The surface this nanobody covers on the bacterial addiction module toxin RelE spans several strands, a neighbouring loop and parts of the flanking helices. It mixes hydrophobic side chains with charged ones, many of them arginines.

Target sequence: MNHKADPPRRYRIHPSNRYERDIGKLKKSGANLQKLEWVIDALVAGKVLPDRYKDHELRGILKGIRECHIAPDWLLMYRKDNQKLILLLVRTGSHRDVLGIE

Starting nanobody: QLQLQESGPGLVKPSETLSLTCTVSGGSVSDDFYIWGWIRQPPGKGLEWIGHILADGSTAYNPSLENRVTISVDTSKNQFSLKLSSVTAADTAVYYCARVPLSWGTPERIDVRGQGTLVTVSS

Computed backbone of the complex, before any changes:
């Protein structure tokens, strides 16, 4: 089998402190992190996510942060620093968990 | 109660560096649930985002400005700052610092904004 080199734009992962806490909550709830890991692996490799992930850049003051859907009610906020080749993982979780109101 | 206050010179000469500081009171710039940002409003125009910084020092800048912008945080003074180099008259605007929650529902929503400071670029 041929070995294929990674794309030239391979990113190093940098999880934020908030992301680490979000992951802790997901682990305690029994979420299947394989779905998240697949998306992160694709982002690390510089791949374009399939349309079903609805990957898009946020607007306004949040421009520069991207959001995609791991699952219908499971989001990932991230940022790519193309100069330093860093993939910053900002947050992950459900729409409702962030509000915490109810 | 959280408050943001801009400070810095109101007049900057062309080609020089605009430098502003935002002092946070009633909260902490180290709170990693938020990003800390700079926006501006040129006369007669809408709000334009400049950039933001997270508590860990990670930044993102408006691509139209990124070659001239540096945003930094000083946790010991509970402040974050903007430097915009090589200014021209087009950089005349009211400048605001802002806190934005990393929440899902309205990711563009500023939840606390400073009162704003006019910076005029003029010879």
């Amino acid at each position: 089998m041929n070995h294929k080199a990674d794309p030239p734009r391979r990113y190093r992962i940098h999880p934020s402190n908030r992301y680490e806490r979000d992951i802790g909550k997901l682990k305690k709830s029994g979420a299947n992190l394989q779905k998240l890991e697949w998306v992160i692996d694709a982002l690390v490799a510089g791949k374009v996510l399939p349309d079903r992930y609805k990957d898009h850049e946020l607007r306004g003051i949040l421009k520069g942060i991207r959001e995609c859907h791991i699952a219908p009610d499971w989001l990932l906020m991230y940022r790519k620093d193309n100069q330093k080749l860093i993939l910053l993982l900002v947050r992950t979780g459900s729409h409702r968990d962030v509000l915490g109101i109810e | 109660q959280l408050q943001l206050q801009e400070s810095g010179p109101g007049l900057v000469k062309p080609s020089e560096t605009l430098s502003l500081t935002c002092t946070v009171s009633g909260g902490s710039v180290s709170d990693d649930f938020y990003i800390w940002g700079w926006i501006r409003q040129p006369p007669g125009k809408g709000l334009e985002w400049i950039g933001h910084i997270l508590a860990d020092g990670s930044t993102a800048y408006n691509p139209s400005l990124e070659n001239r912008v540096t945003i930094s945080v000083d946790t010991s003074k509970n402040q974050f700052s903007l430097k915009l180099s090589s200014v021209t008259a087009a950089d005349t605007a009211v400048y605001y610092c802002a806190r934005v929650p990393l929440s899902w529902g309205t990711p563009e929503r500023i939840d606390v904004r400073g009162q704003g400071t006019l910076v005029t670029v003029s010879s």

All structures here are computer models, and every effect on binding is predicted from them rather than measured. Residues are numbered sequentially along each chain, not by an antibody scheme. Each step makes one swap in the current lead, the best design so far.

## Step 1: S103T

Suppose we are deciding whether to order the S103T variant: does it bind better or worse than the starting design?

Prediction: Better; modelled binding improves. Ser103 in CDR3 only grazes the target's Met77 and Val98, whereas threonine rests against Val98, plausibly through its extra methyl group. Elsewhere, binder His52 gains packing against target Ile61, and binder Asp56 against target Leu88. The swap is kept.

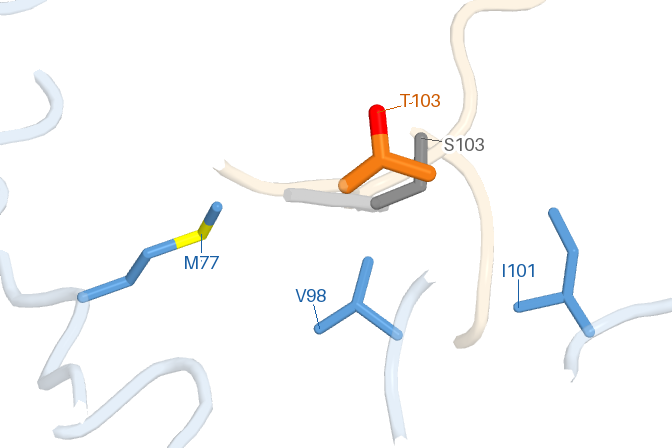
S103T, with the old side chain in gray, the new one in orange, and target Met77, Val98 and Ile101 in blue. Each close-up shows one of several predicted models, with close polar atoms joined by dashes; only those that persist from model to model count as bonds in the text.

## Step 2: P101N

If we introduce P101N, should we expect the binder to improve?

Prediction: No, expect a steep decline. Pro101 in CDR3 has no steady contact with the target, yet the asparagine variant cannot be placed with confidence. Proline's rigid ring may help hold the loop in shape.

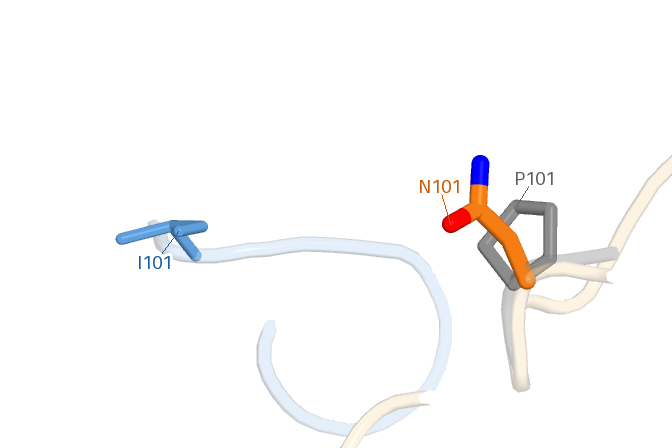
P101N, shown with target Ile101.

## Step 3: W104L

Does the W104L variant lose affinity for the target?

Prediction: No, it gains predicted affinity. In CDR3, leucine retains tryptophan's contacts with target Leu75, Met77, Arg91, Thr92 and Gly93, while giving up Glu67, His95 and Val98. Binder Gly105 gains a backbone hydrogen bond to target Glu67, and binder His52 loses its packing against target Ile61. A smaller hydrophobic side chain may let the loop settle more comfortably. The swap is carried forward.

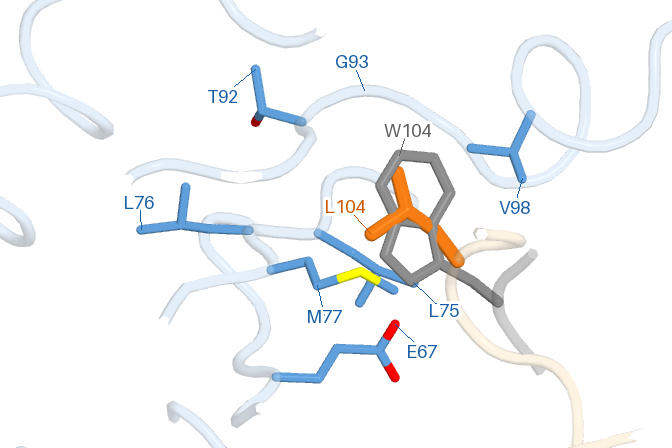
W104L among target Glu67, Leu75, Met77, Thr92, Gly93 and Val98.

## Step 4: G37Y

Is the G37Y variant a stronger binder?

Prediction: No, it is computed to be much weaker. Gly37 in CDR1 lies just within reach of target Ile61, and with tyrosine no reliable binding arrangement emerges. There is probably no room for a ring so near the target's loop.

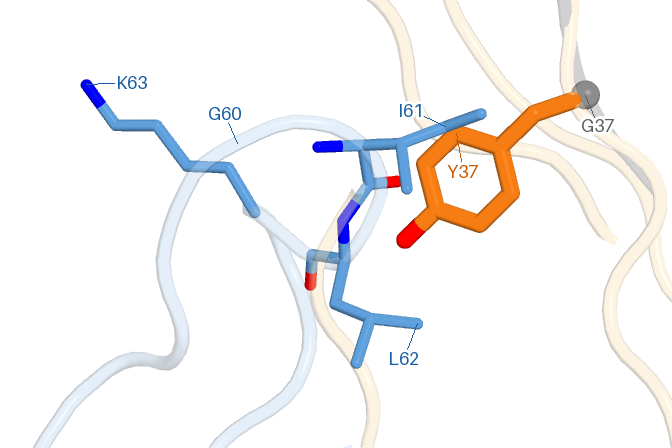
G37Y laid onto the earlier design's pose, beside target Gly60, Ile61, Leu62 and Lys63.

## Step 5: T103W

How is binding affected by T103W?

Prediction: Very negatively, in the model. In the current lead, Thr103 lightly brushes target Glu67 and Met77; the tryptophan variant finds no convincing fit. Since serine is accommodated and threonine does better, this CDR3 site seems to accept only a little added bulk.

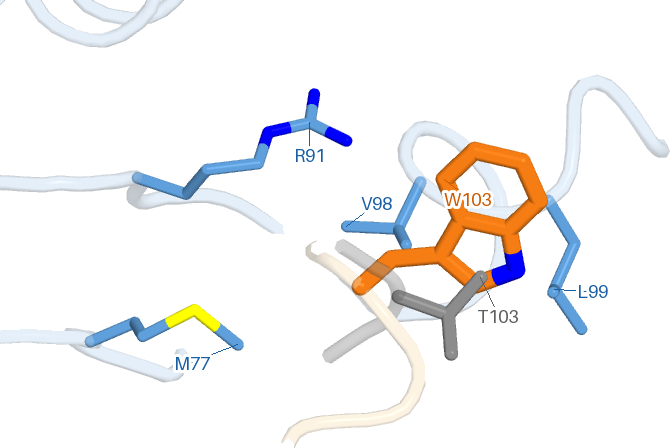
T103W overlaid on the earlier pose, with target Met77, Arg91, Val98 and Leu99.

## Step 6: E108Y

True or false: the E108Y variant and the current lead bind about equally?

Prediction: True, their computed binding is about equal. Glu108 in CDR3 leans on target Leu62, and tyrosine reaches both Leu62 and Ile61. The wider contact brings no clear advantage, so glutamate stays.

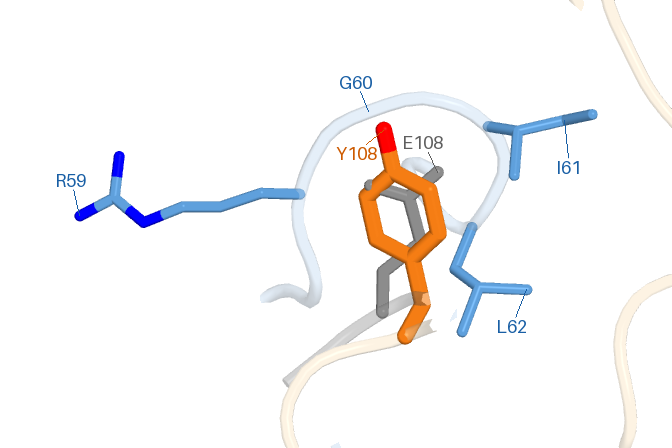
E108Y beside target Arg59, Gly60, Ile61 and Leu62.

## Step 7: T59P

If we order the T59P variant, do we get better or worse binding than with the current lead?

Prediction: Neither, it is expected to be about the same. Threonine and proline at this CDR2 position both merely skim target Arg79, which suggests that little depends on that contact. Threonine is retained.

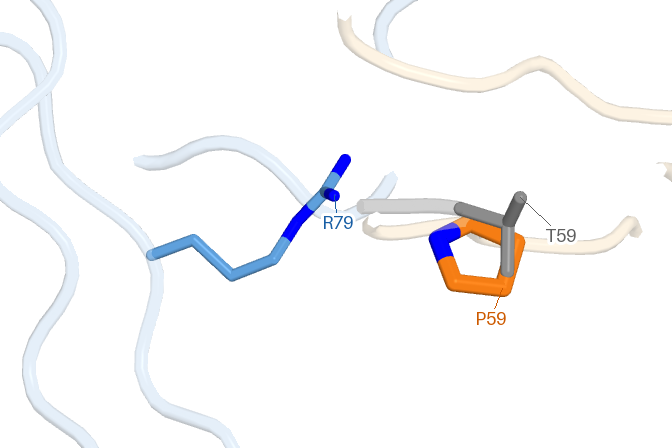
T59P next to target Arg79.

## Step 8: S58R

Should we expect an improvement from S58R?

Prediction: No, expect a large drop. Ser58 in CDR2 forms a hydrogen bond with target Arg79, and the arginine variant has no dependable placement. A long, positive side chain would likely crowd and repel the target's arginine.

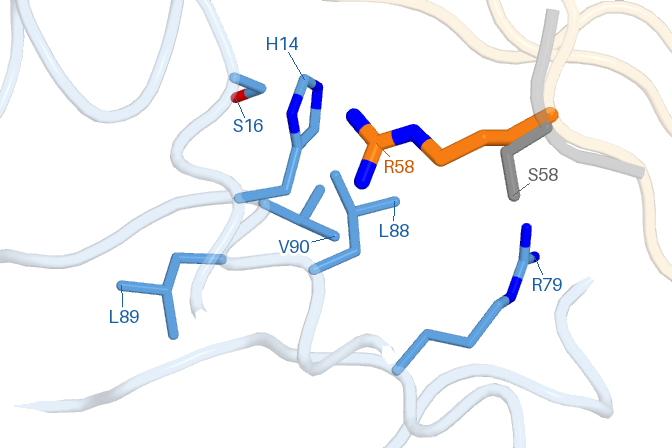
S58R laid onto the earlier pose, near target His14, Arg79, Leu88 and Val90.

## Step 9: F33D

Does F33D cost the binder affinity?

Prediction: No, modelled affinity rises. Phe33 in CDR1 lies against target Arg18 and Arg91, and aspartate trades those contacts for a salt bridge with Arg18. A negative charge appears to suit this arginine-rich patch better than an aromatic ring does. The swap joins the current lead.

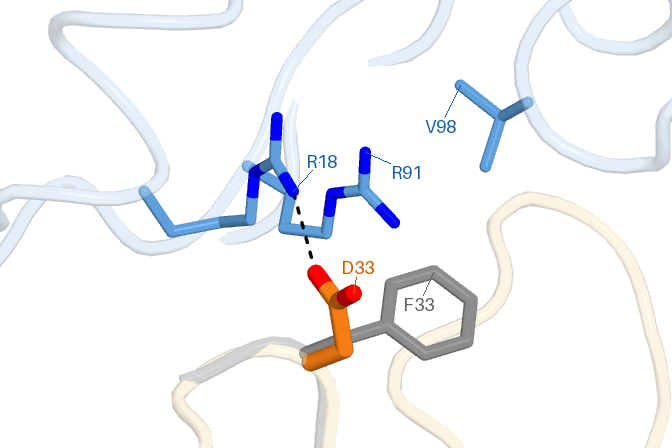
F33D with target Arg18, Arg91 and Val98.

## Step 10: G105Y

Does G105Y make a stronger binder?

Prediction: No, a weaker one is expected. Tyrosine in this CDR3 position contacts target Leu75, His95 and Val98 and hydrogen-bonds to the His95 backbone, but glycine's backbone bond to target Glu67 disappears. That bond, or the loop shape glycine permits, seems worth more than the new contacts.

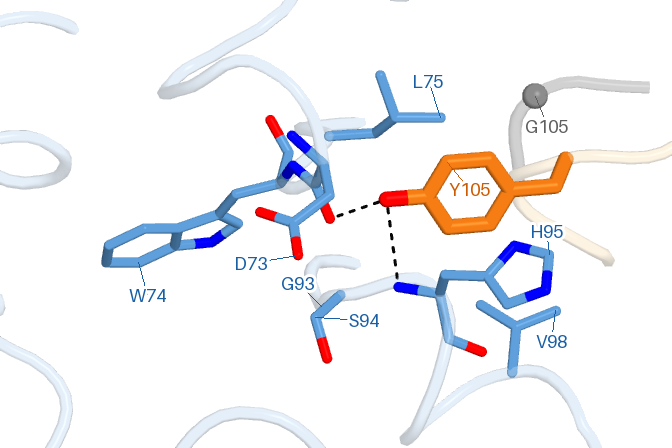
G105Y near target Leu75, His95 and Val98.

## Step 11: E108D

How does E108D affect binding?

Prediction: It hardly changes computed binding. Glu108 touches target Ile61 and Leu62 in the current lead, while the shorter aspartate reaches only Leu62. With glutamate, aspartate and tyrosine faring alike, the position looks tolerant. The swap is not adopted.

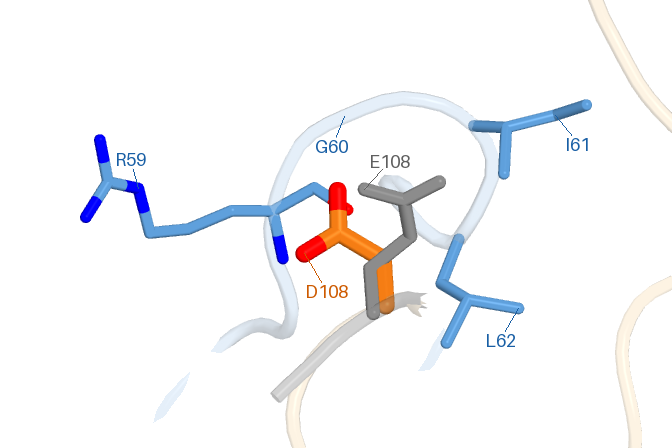
E108D alongside target Arg59, Gly60, Ile61 and Leu62.

## Step 12: I35L

The I35L variant binds about as well as the current lead: true or false?

Prediction: True, the modelled binding is similar. Either hydrophobic side chain in CDR1 sits against target Leu62. Binder Asp33 gains a salt bridge with target Arg21, and binder Glu108 a hydrogen bond to the backbone of target Ile61, while binder Leu102 loses contact with target Val90. With no net benefit, isoleucine stays.

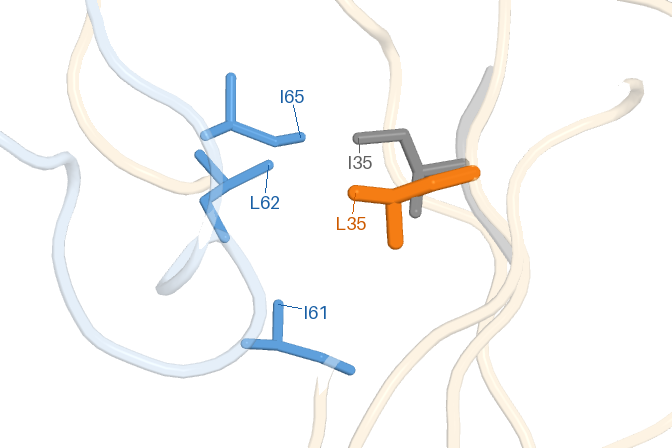
I35L facing target Ile61, Leu62 and Ile65.

## Step 13: I110W

Before ordering I110W, should we count on better or worse binding?

Prediction: Worse; computed binding drops. Neither isoleucine nor tryptophan at this CDR3 position makes lasting contact with the target, although binder Glu108 loses touch with target Ile61. The contacts do not really explain the decline, which may reflect a change in loop shape.

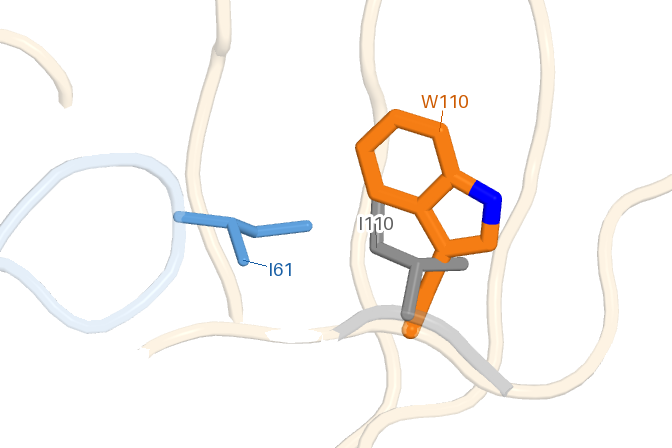
I110W, shown with target Ile61.

## Step 14: L102F

If we put in L102F, should the binder improve?

Prediction: No, expect a sharp decline. Leu102 in CDR3 nestles against target Met77, Val90 and Arg91, and its backbone hydrogen-bonds to Arg91. Phenylalanine preserves all this and adds target Ile65, which binder His52 no longer contacts.

Farther away, binder Asp32 shifts to target Asn17, losing its Arg18 contact and Arg21 salt bridge, while binder Asp33 gains packing against target Arg18. The larger ring may push the rest of the interface out of position.

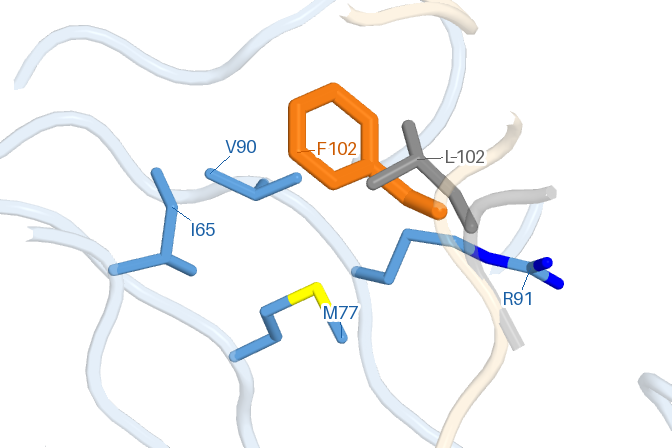
L102F among target Ile65, Met77, Val90 and Arg91.

## Step 15: G105K

Is affinity lost with G105K?

Prediction: Yes, predicted affinity falls. Lysine reaches target His95 and Leu99, and binder Glu108 moves from target Ile61 toward Leu58 and Arg59. As with tyrosine, the backbone bond to target Glu67 is lost, strengthening the inference that this part of CDR3 prefers glycine.

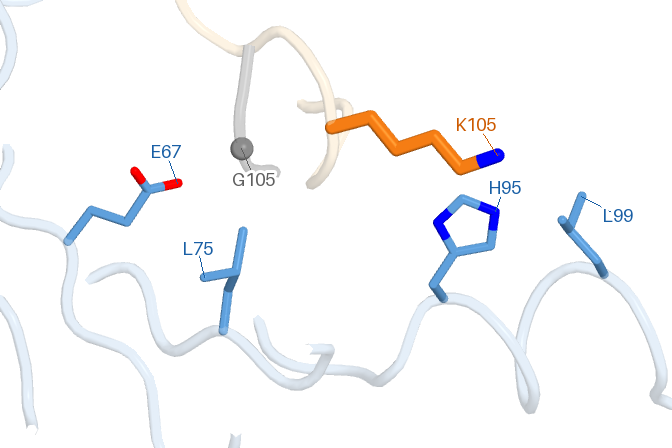
G105K with target Glu67, Leu75, His95 and Leu99.

## Step 16: I35D

Is the I35D variant stronger than the current lead?

Prediction: No, it is predicted to be far weaker. Ile35 covers target Leu62, and with aspartate the model cannot settle on a trustworthy complex. Leucine is tolerated here, so the likely problem is burying a charge against a hydrophobic partner.

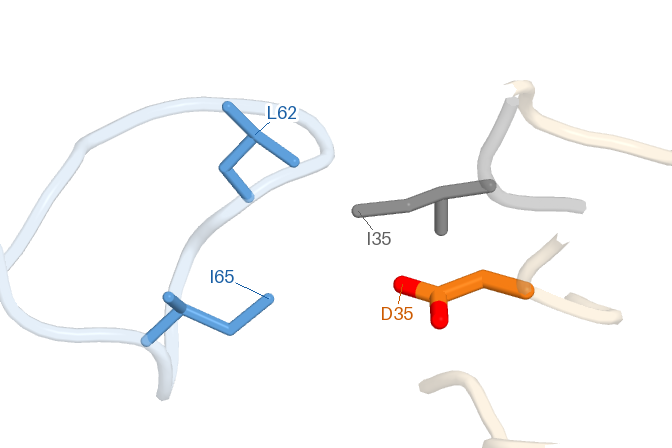
I35D overlaid on the earlier pose, beside target Leu62 and Ile65.

## Step 17: L102W

What does L102W do to binding?

Prediction: It severely harms modelled binding. Leucine fits against target Met77, Val90 and Arg91, whereas tryptophan leaves the binder's placement uncertain. Together with phenylalanine, this suggests a space too tight for aromatic rings.

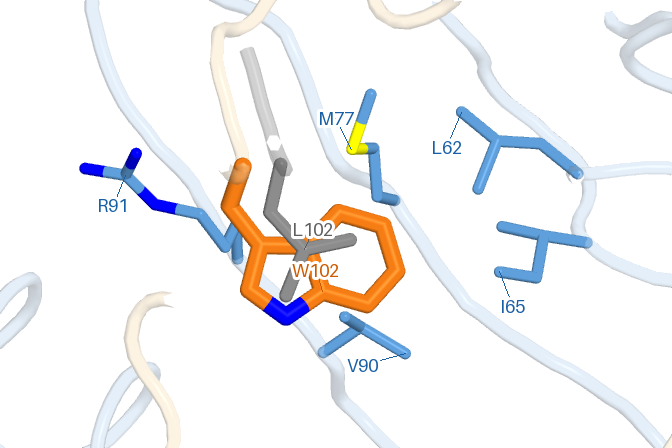
L102W laid onto the earlier pose, with target Leu62, Ile65, Met77, Val90 and Arg91.

## Step 18: L104H

True or false: L104H leaves binding about equal to that of the current lead?

Prediction: False; the variant is expected to bind far worse. Histidine loses leucine's contacts with target Leu75, Met77, Arg91, Thr92 and Gly93, and only skirts Val98, Leu99 and Gly100. Binder Gly105 loses its bond to target Glu67, and binder Glu108 leaves target Ile61 and Leu62.

A new salt bridge from binder Asp33 to target Arg21 and a contact between binder Pro63 and target Lys63 do not compensate. Histidine is probably too polar for a patch that accepts tryptophan and prefers leucine.

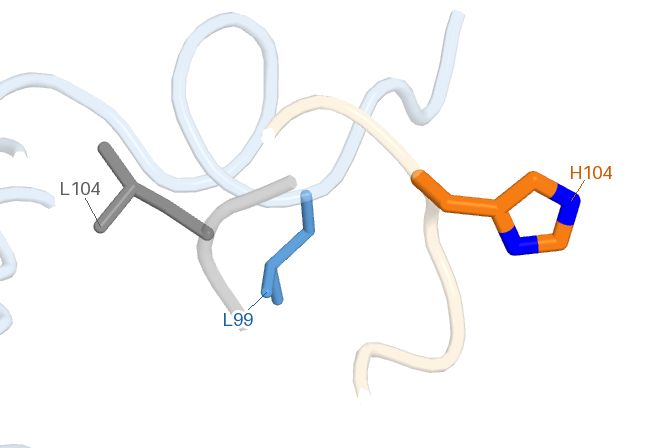
L104H, with the old binder laid onto the new pose near target Leu99.

## What this target wants

The best design carries S103T, W104L and F33D. It is predicted to bind far better than the start, with moderate confidence in its modelled interface.

Final sequence: QLQLQESGPGLVKPSETLSLTCTVSGGSVSDDDYIWGWIRQPPGKGLEWIGHILADGSTAYNPSLENRVTISVDTSKNQFSLKLSSVTAADTAVYYCARVPLTLGTPERIDVRGQGTLVTVSS

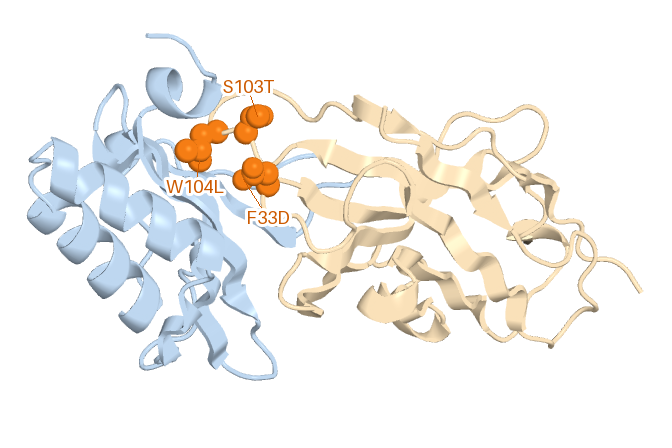
The final complex, with the target in pale blue, the binder in pale orange and the side chains that differ from the start as orange spheres.

Against the target's strands, the predictions favor medium-sized hydrophobic side chains: leucine at binder positions 102 and 104, with a compact threonine between them. They also favor keeping Pro101, probably for loop shape, and Gly105, whose backbone bonds to target Glu67.

The target's loop around Ile61 and Leu62 is held by binder Ile35, Trp49, His52 and Val100, with leucine serving about equally at 35. The target's arginines are best met by acidic or polar partners: binder Asp32 and Asp33 for Arg21 and Arg18, and binder His52 and Ser58 for Arg79. Binder positions 32, 49, 52 and 100 are never varied, so their roles rest on contacts alone, while 59 and 108 tolerate the swaps tried.

The predictions argue against large rings at binder positions 37, 102, 103, 105 and 110, a charge at 35 or 105, arginine at 58 and histidine at 104. On this surface they reward a match in size and chemistry more than additional contacts.